# Design review: an antibody Fv against a bacterial STAS domain-containing protein

The target, a STAS domain-containing protein: MLKITRVTGTGTTTLMVSGRIRAEELPDLRRSVEAEPTRDVVLDLSEVSLVDVEVVRFLLHCEMQGIRLAHCPAYVREWMVREKRPP

The starting Fv, with heavy (H:) and light (L:) chains each numbered sequentially: VH: QVQLQQSGPELVRPGVSVKISCKGSGYTSPRAVFHWVKQSHAESLEWIGVISQDGRYINYNQKFKDKATMTVDISSSTAYLELARLTSEDSAIYYCARGSILLKYIEYWGQGTLVTVSS VL: DIVMTQTPKFLLVSAGDKVTITCKASQSVSISVTWYQQKPGQSPKLLIYYTKYRAAGVPDRFTGSGYGTDFTFTISTVQAEDLAVYFCQQHLYSPLTFGGGTKVEIK

Here is the predicted structure of the unmutated complex.
Amino acid sequence: MLKITRVTGTGTTTLMVSGRIRAEELPDLRRSVEAEPTRDVVLDLSEVSLVDVEVVRFLLHCEMQGIRLAHCPAYVREWMVREKRPP
Amino acid sequence: QVQLQQSGPELVRPGVSVKISCKGSGYTSPRAVFHWVKQSHAESLEWIGVISQDGRYINYNQKFKDKATMTVDISSSTAYLELARLTSEDSAIYYCARGSILLKYIEYWGQGTLVTVSS
Amino acid sequence: DIVMTQTPKFLLVSAGDKVTITCKASQSVSISVTWYQQKPGQSPKLLIYYTKYRAAGVPDRFTGSGYGTDFTFTISTVQAEDLAVYFCQQHLYSPLTFGGGTKVEIK
Repeated sequence: MLKITRVTGTGTTTLMVSGRIRAEELPDLRRSVEAEPTRDVVLDLSEVSLVDVEVVRFLLHCEMQGIRLAHCPAYVREWMVREKRPP
Repeated sequence: QVQLQQSGPELVRPGVSVKISCKGSGYTSPRAVFHWVKQSHAESLEWIGVISQDGRYINYNQKFKDKATMTVDISSSTAYLELARLTSEDSAIYYCARGSILLKYIEYWGQGTLVTVSS
Repeated sequence: DIVMTQTPKFLLVSAGDKVTITCKASQSVSISVTWYQQKPGQSPKLLIYYTKYRAAGVPDRFTGSGYGTDFTFTISTVQAEDLAVYFCQQHLYSPLTFGGGTKVEIK
């Protein structure tokens, strides 16, 4: 089950993402990211247990757009490298 | 509210180029993109490519890489599609459209620009 | 390129009928399928995004479902104003590709 907790600091918004992220939750995650009018968004993945390929590609798009991924699990980072290709 | 206003119809001879404009308003996310889509007939939609509103990301459908050039004027929020060396195969309605770079579906469509290539 | 095979190509129905349109992707696109409506003389309009989410203002009679390669779009009780061509689109992999469209006509 996906849970998103928004923590707003000075100039930076951190989205604490926990649980299993499935492709069907991506519209909600996108809305949370885009609720911030600036580009200073951090996705904290320290409590993420599982992702699928659509989520991996979403995370790649986030990084390409300047969104930082904090505490990204090693297996997710390695999967992201393998999934690099144009959107 | 989001609006996309495209330039008017083009009637051109084979071999020339045409440049279509698309002025966007009301969609201010820094992650906004313009898509371009070709409709040759009622049941044929083809994705040409996507360009980000800031011009920093461009991705073409390989089929159109030698035919189409996408650009953007950031200050006026206007996207452009240039079609080179037109043939009758290029006669179509060309849509600009808007969405987010994060999820690649189209949220808003322009009114379309009819391009007719006749000899 | 991912081929989106959309069926049927044409439906002639009566008002009140249920309409079912399918799209089959040539490889898995998970839930990254979106449906557009194009009424005569108009540009396409977003109806359902990411398989099942209705866009703002889209009536409840429009629904979507699916996962992987098989996707379904349904109009539960078709109305006269639903006369249009309907398109599916996958948006997981580049190039983005559309189904061939389904023309729905009302008797």

All structures, and every verdict on whether binding rose, fell or held, were computed rather than measured.

## 1. H:P30→K

H:P30 in CDR-H1 only grazed target P37. With lysine there, the variant came out far behind the starting design in the prediction. No reliable pose emerged, so repulsion from nearby target R39 or altered loop shape remained conjecture.

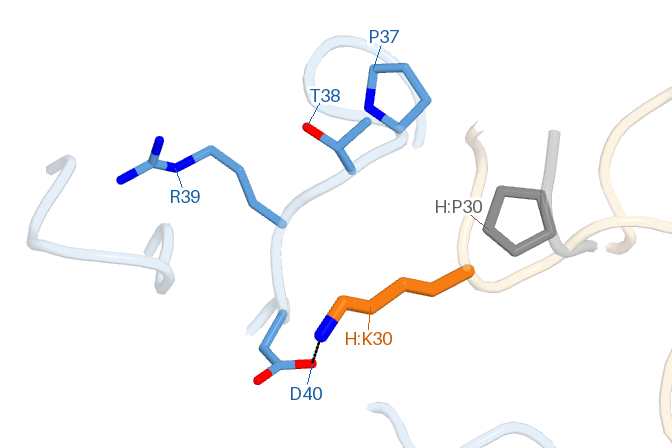
H:P30→K near target P37, T38 and R39, with the old side chain gray, the new one orange and target residues blue. These views use one predicted model apiece and draw its polar contacts as dashes; the description keeps to bonds found in a majority of the models.

## 2. L:L92→V

L:L92 in CDR-L3 rested against target E54 and R57, with a backbone hydrogen bond to R57. The prediction put valine behind the starting design, still the current lead. Its pose was uncertain, but a shorter, branched side chain may have filled the site poorly.

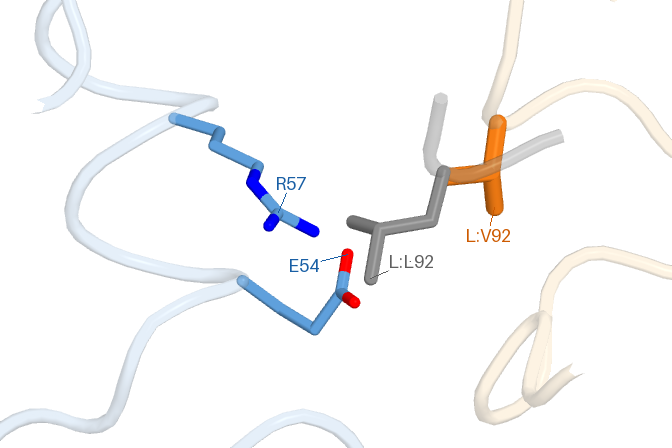
L:L92→V beside target E54 and R57.

## 3. L:Y93→D

The neighbouring L:Y93 lay against target R57. Aspartate came out behind the current lead in the prediction. No dependable pose was found; possibly a negative charge near arginine could not replace the ring's broad surface.

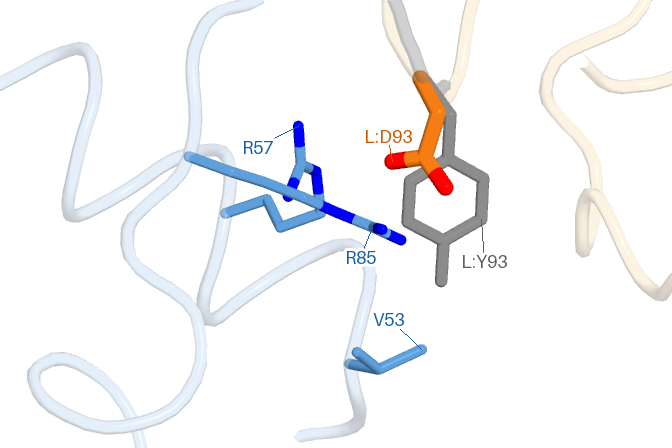
L:Y93→D laid onto the earlier pose, with target V53, R57 and R85.

## 4. L:I31→K

L:I31 in CDR-L1 touched target A23. This variant fell far behind in the prediction and could not be placed reliably. A long, charged side chain probably suited the small nonpolar contact poorly, despite target E24 nearby.

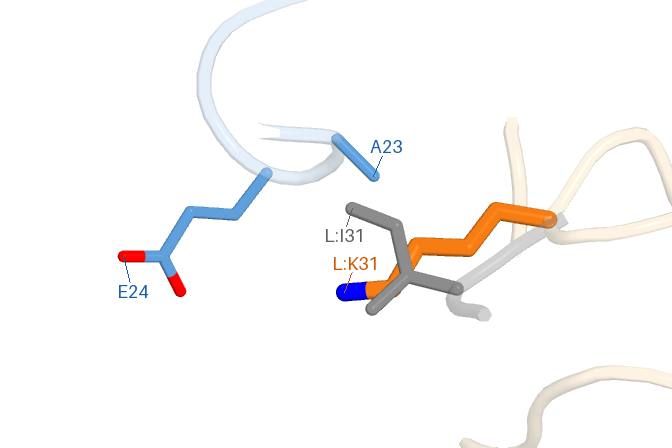
L:I31→K beside target A23 and E24.

## 5. L:L92→Y

Tyrosine replaced the leucine that met target E54 and R57. It came out far behind the current lead in the prediction, with no trustworthy pose. Since both smaller and larger replacements lost ground, the site seemed to favor leucine's size and shape.

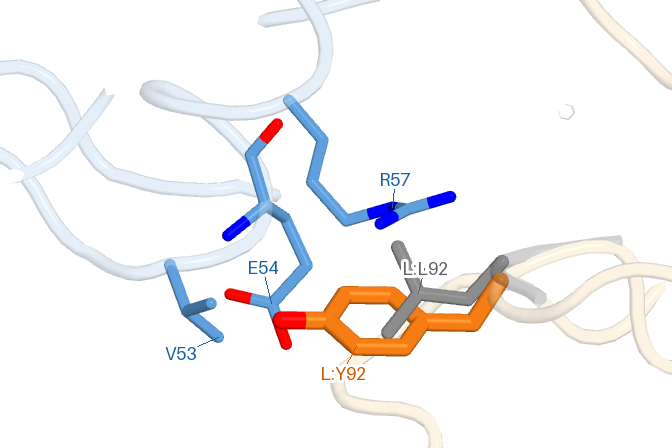
L:L92→Y laid onto the earlier pose, with target V53, E54 and R57.

## 6. H:R31→Y

H:R31 in CDR-H1 brushed target V33, E34, T38, R39, V41, Q65 and I67. Tyrosine came out ahead in the prediction, and this variant became the current lead. The ring settled against target V33, E34, R39, Q65 and I67. It likely covered this partly nonpolar patch better than a flexible arginine, while removing a positive charge near R39.

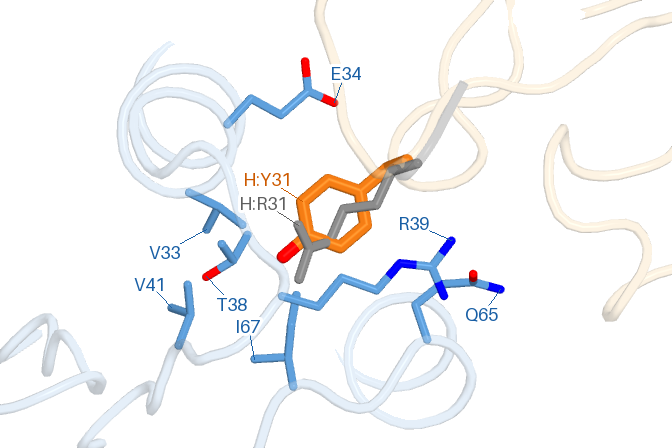
H:R31→Y among target V33, E34, R39, Q65 and I67.

## 7. H:K104→E

In the current lead, H:K104 of CDR-H3 leaned on target H61. The charge reversal moved ahead in the prediction and was carried forward with H:Y31. Glutamate kept that contact, hydrogen-bonded to H61 and formed a salt bridge with target R57. Matching the arginine's charge probably outweighed the loss of a hydrogen bond from H:Y105 to target R30.

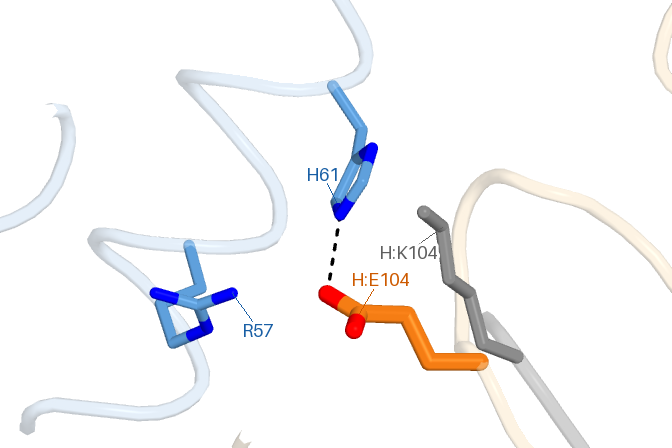
H:K104→E beside target R57 and H61.

## 8. H:Y27→W

H:Y27 in CDR-H1 hydrogen-bonded to target R30. Tryptophan finished behind the current lead in the prediction. It made no lasting target contact, and H:Y31 lost touch with target V33. The bulkier ring, lacking tyrosine's hydroxyl, may have unsettled the loop.

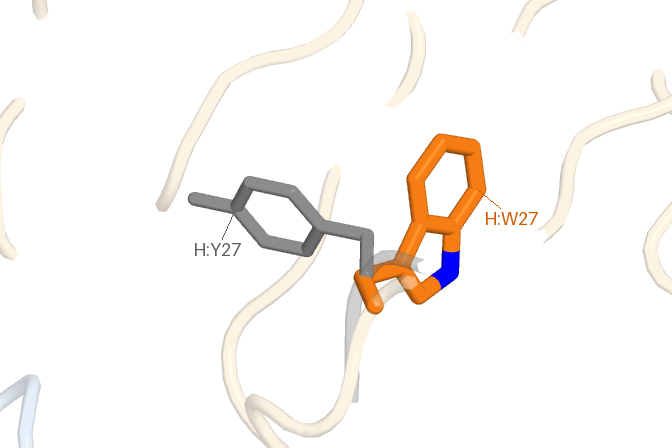
H:Y27→W with the old binder laid onto the new pose and no target residue close enough to draw.

## 9. L:S30→N

L:S30 in CDR-L1 formed a hydrogen bond with target E54. Asparagine came out about level in the prediction and was not kept. It preserved the bond, which apparently mattered more than its added contact with target V53 and E54.

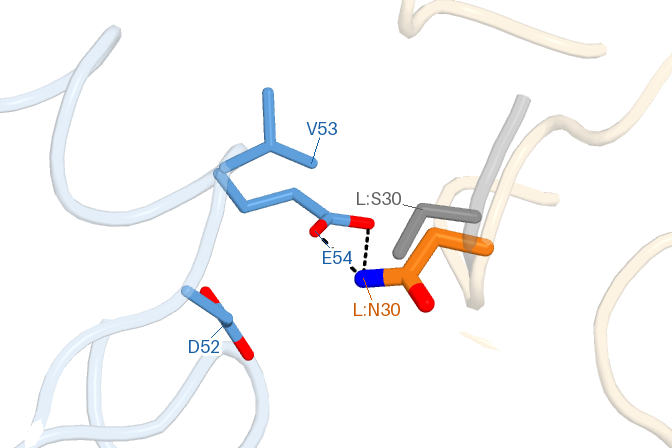
L:S30→N beside target D52, V53 and E54.

## 10. L:Y53→H

L:Y53 in CDR-L2 sat against target E24. The prediction showed a near tie with the current lead, so tyrosine stayed. Histidine scarcely reached E24, suggesting that this contact contributed little.

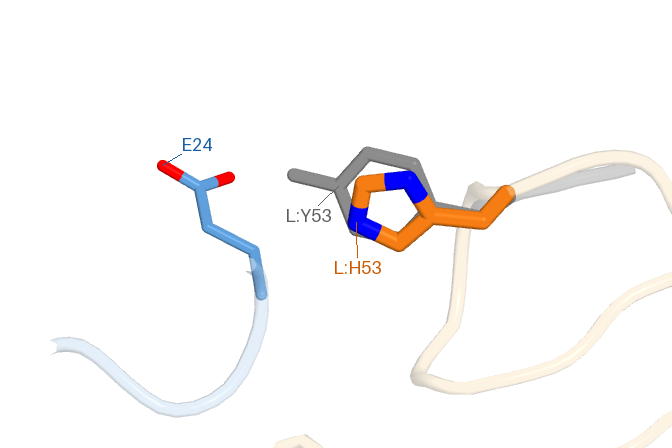
L:Y53→H beside target E24.

## 11. H:S100→Y and H:E107→R

In CDR-H3, H:S100 hydrogen-bonded to target E34, and H:E107 formed a salt bridge with target R30. Together the changes landed far behind in the prediction. In a shifted pose, H:Y100 lay against E34 and made a backbone hydrogen bond to target Q65, while H:R107 paired with E34 but sat close to R30. Repulsion between the arginines was a plausible cause, as was the added bulk, but neither change was tested alone.

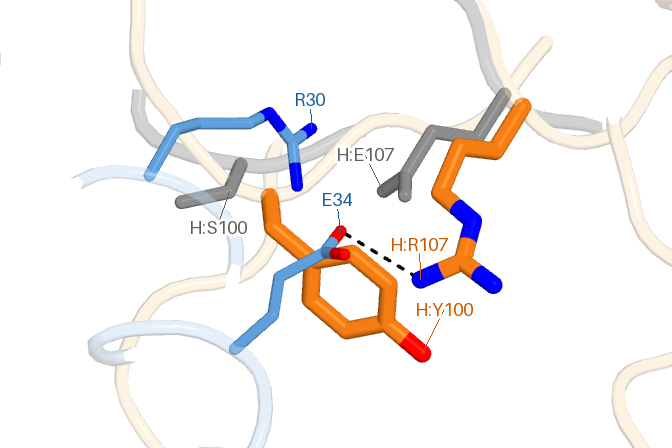
H:S100→Y and H:E107→R near target R30 and E34, with the old binder laid onto the new pose.

## 12. L:Y50→F

L:Y50 in CDR-L2 covered target A23, L26 and P27. Phenylalanine ran roughly even in the prediction, leaving the current lead unchanged. It still met L26 and P27, so the ring seemed to matter more than the hydroxyl.

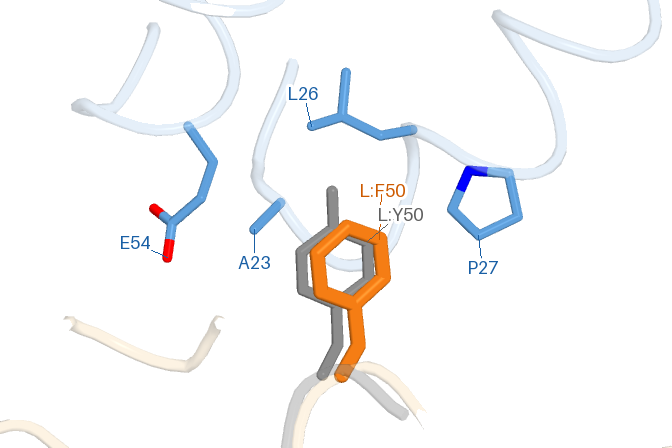
L:Y50→F beside target A23, L26, P27 and E54.

## 13. L:S30→N and L:Y93→V

L:S30 hydrogen-bonded to target E54, while L:Y93 rested on target R57 and hydrogen-bonded to target E83. The pair came out far behind in the prediction. Asparagine kept its bond, but valine found no stable contact and the pose moved. Because L:S30→N alone had been neutral, losing the tyrosine was the likelier cause, consistent with variant 3.

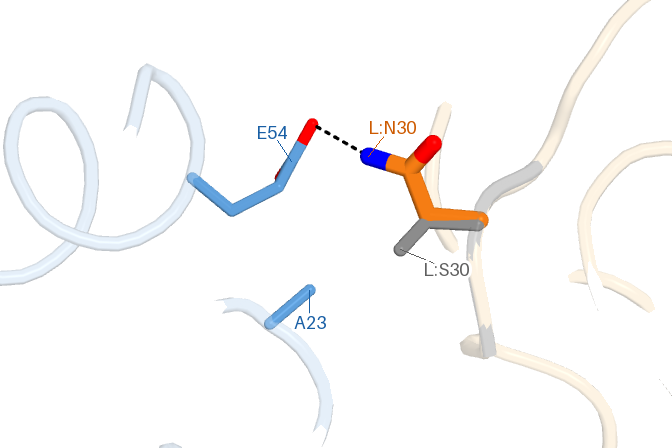
L:S30→N near target A23 and E54, with the old binder laid onto the new pose.

## 14. H:Y31→R

This reversion removed the ring that contacted target V33, E34, R39, Q65 and I67. In the prediction it dropped behind the current lead. The pose shifted, and arginine formed a salt bridge with target E34 and hydrogen bonds to the target backbone at V33, E34, E36 and T38. These bonds may not have repaid the cost of stripping water from a charged group and giving up the ring.

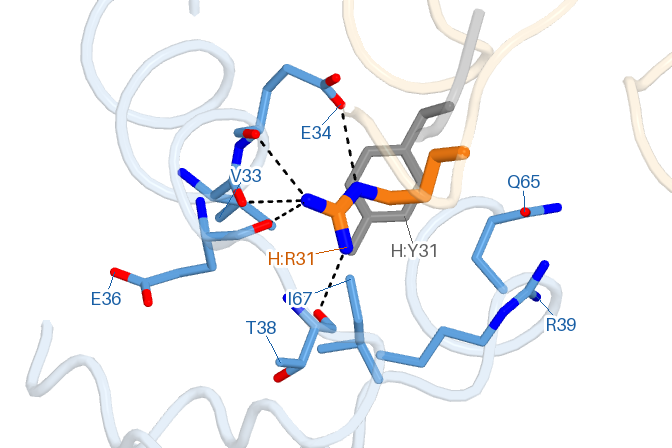
H:Y31→R among target V33, E34, E36, T38 and Q65.

## 15. L:S30→L

Leucine replaced the serine that hydrogen-bonded to target E54. The prediction placed it far behind. Leucine touched E54 without bonding to it, and the pose changed. Given that asparagine was tolerated, this position appeared to need a polar partner for the carboxylate.

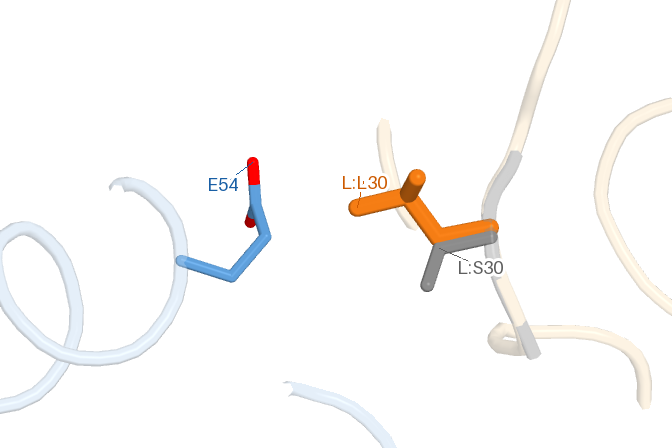
L:S30→L near target E54, with the old binder laid onto the new pose.

## 16. L:Y50→W

Tryptophan took the place of the tyrosine over target A23, L26 and P27. It trailed far behind the current lead in the prediction. The new ring touched target A23, L26 and E54 but left P27, and H:L103 lost both L26 and P27. A single ring seemed to fit here, whereas the larger indole probably disturbed neighbouring CDR-H3.

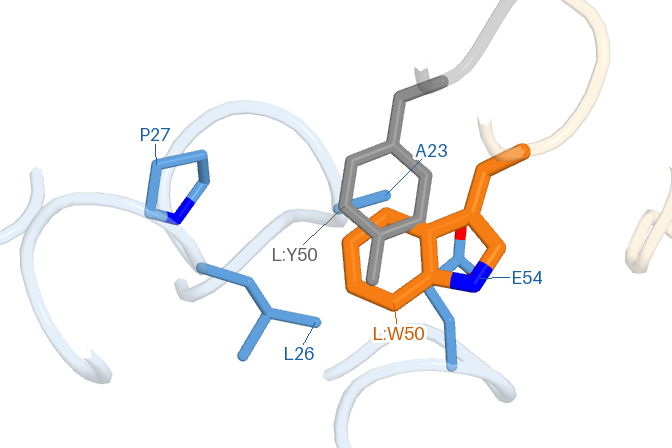
L:Y50→W beside target A23, L26, P27 and E54.

## 17. L:I31→V and L:L96→R

L:I31 touched target A23 and made a backbone hydrogen bond to target E54, whereas L:L96 in CDR-L3 had no persistent target contact. This variant came out ahead in the prediction and became the current lead. L:V31 met target E24, and L:R96 hydrogen-bonded to the backbone of target P87. The pose shifted, bringing H:P30 onto target P37, T38 and R39 and breaking the bond between H:Y27 and target R30. Arginine's reach, valine's smaller size or both may have helped; their effects were not separated.

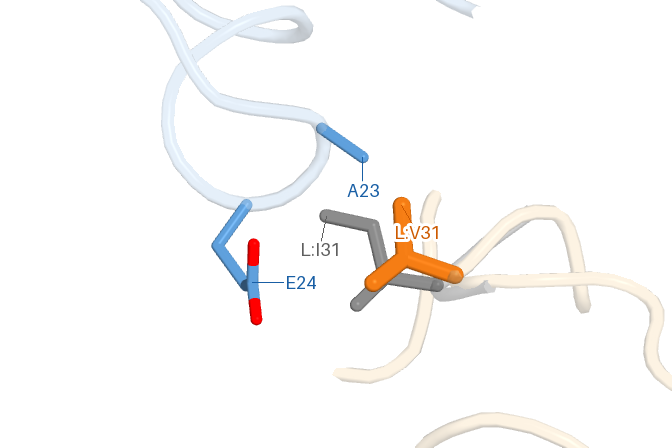
L:I31→V near target A23 and E24, with the old binder laid onto the new pose.

## What the predictions favored

Variant 17 was the best overall, far ahead of the start in the prediction. It carried H:R31→Y, H:K104→E, L:I31→V and L:L96→R.

Its sequence: VH: QVQLQQSGPELVRPGVSVKISCKGSGYTSPYAVFHWVKQSHAESLEWIGVISQDGRYINYNQKFKDKATMTVDISSSTAYLELARLTSEDSAIYYCARGSILLEYIEYWGQGTLVTVSS VL: DIVMTQTPKFLLVSAGDKVTITCKASQSVSVSVTWYQQKPGQSPKLLIYYTKYRAAGVPDRFTGSGYGTDFTFTISTVQAEDLAVYFCQQHLYSPRTFGGGTKVEIK

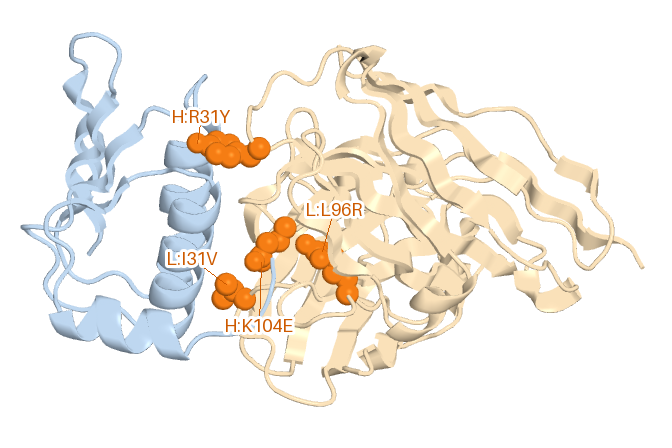
The final complex, with the target pale blue, the binder pale orange and side chains that differ from the start as orange spheres.

On the heavy chain, the predictions favored tyrosine at H:31, against target E34, R39, Q65 and I67, and an acidic residue at H:104, which finally paired with target R30 and R57. The nonpolar H:I101, H:L102 and H:L103 lay against the target's helices, with H:L102 on F58 and C62, although none was varied.

On the light chain, they favored a single aromatic ring at L:50 over target P27, a small polar residue at L:30, leucine at L:92 and tyrosine at L:93, all tested before the last shift in pose. Valine at L:31 and arginine at L:96 were supported only as a pair.

The predictions argued against lysine at H:30 or L:31, tryptophan at H:27 or L:50, leucine at L:30, and H:Y100 combined with H:R107. Overall, they favored rings sized to their patch and a negative charge facing the target's R30 and R57.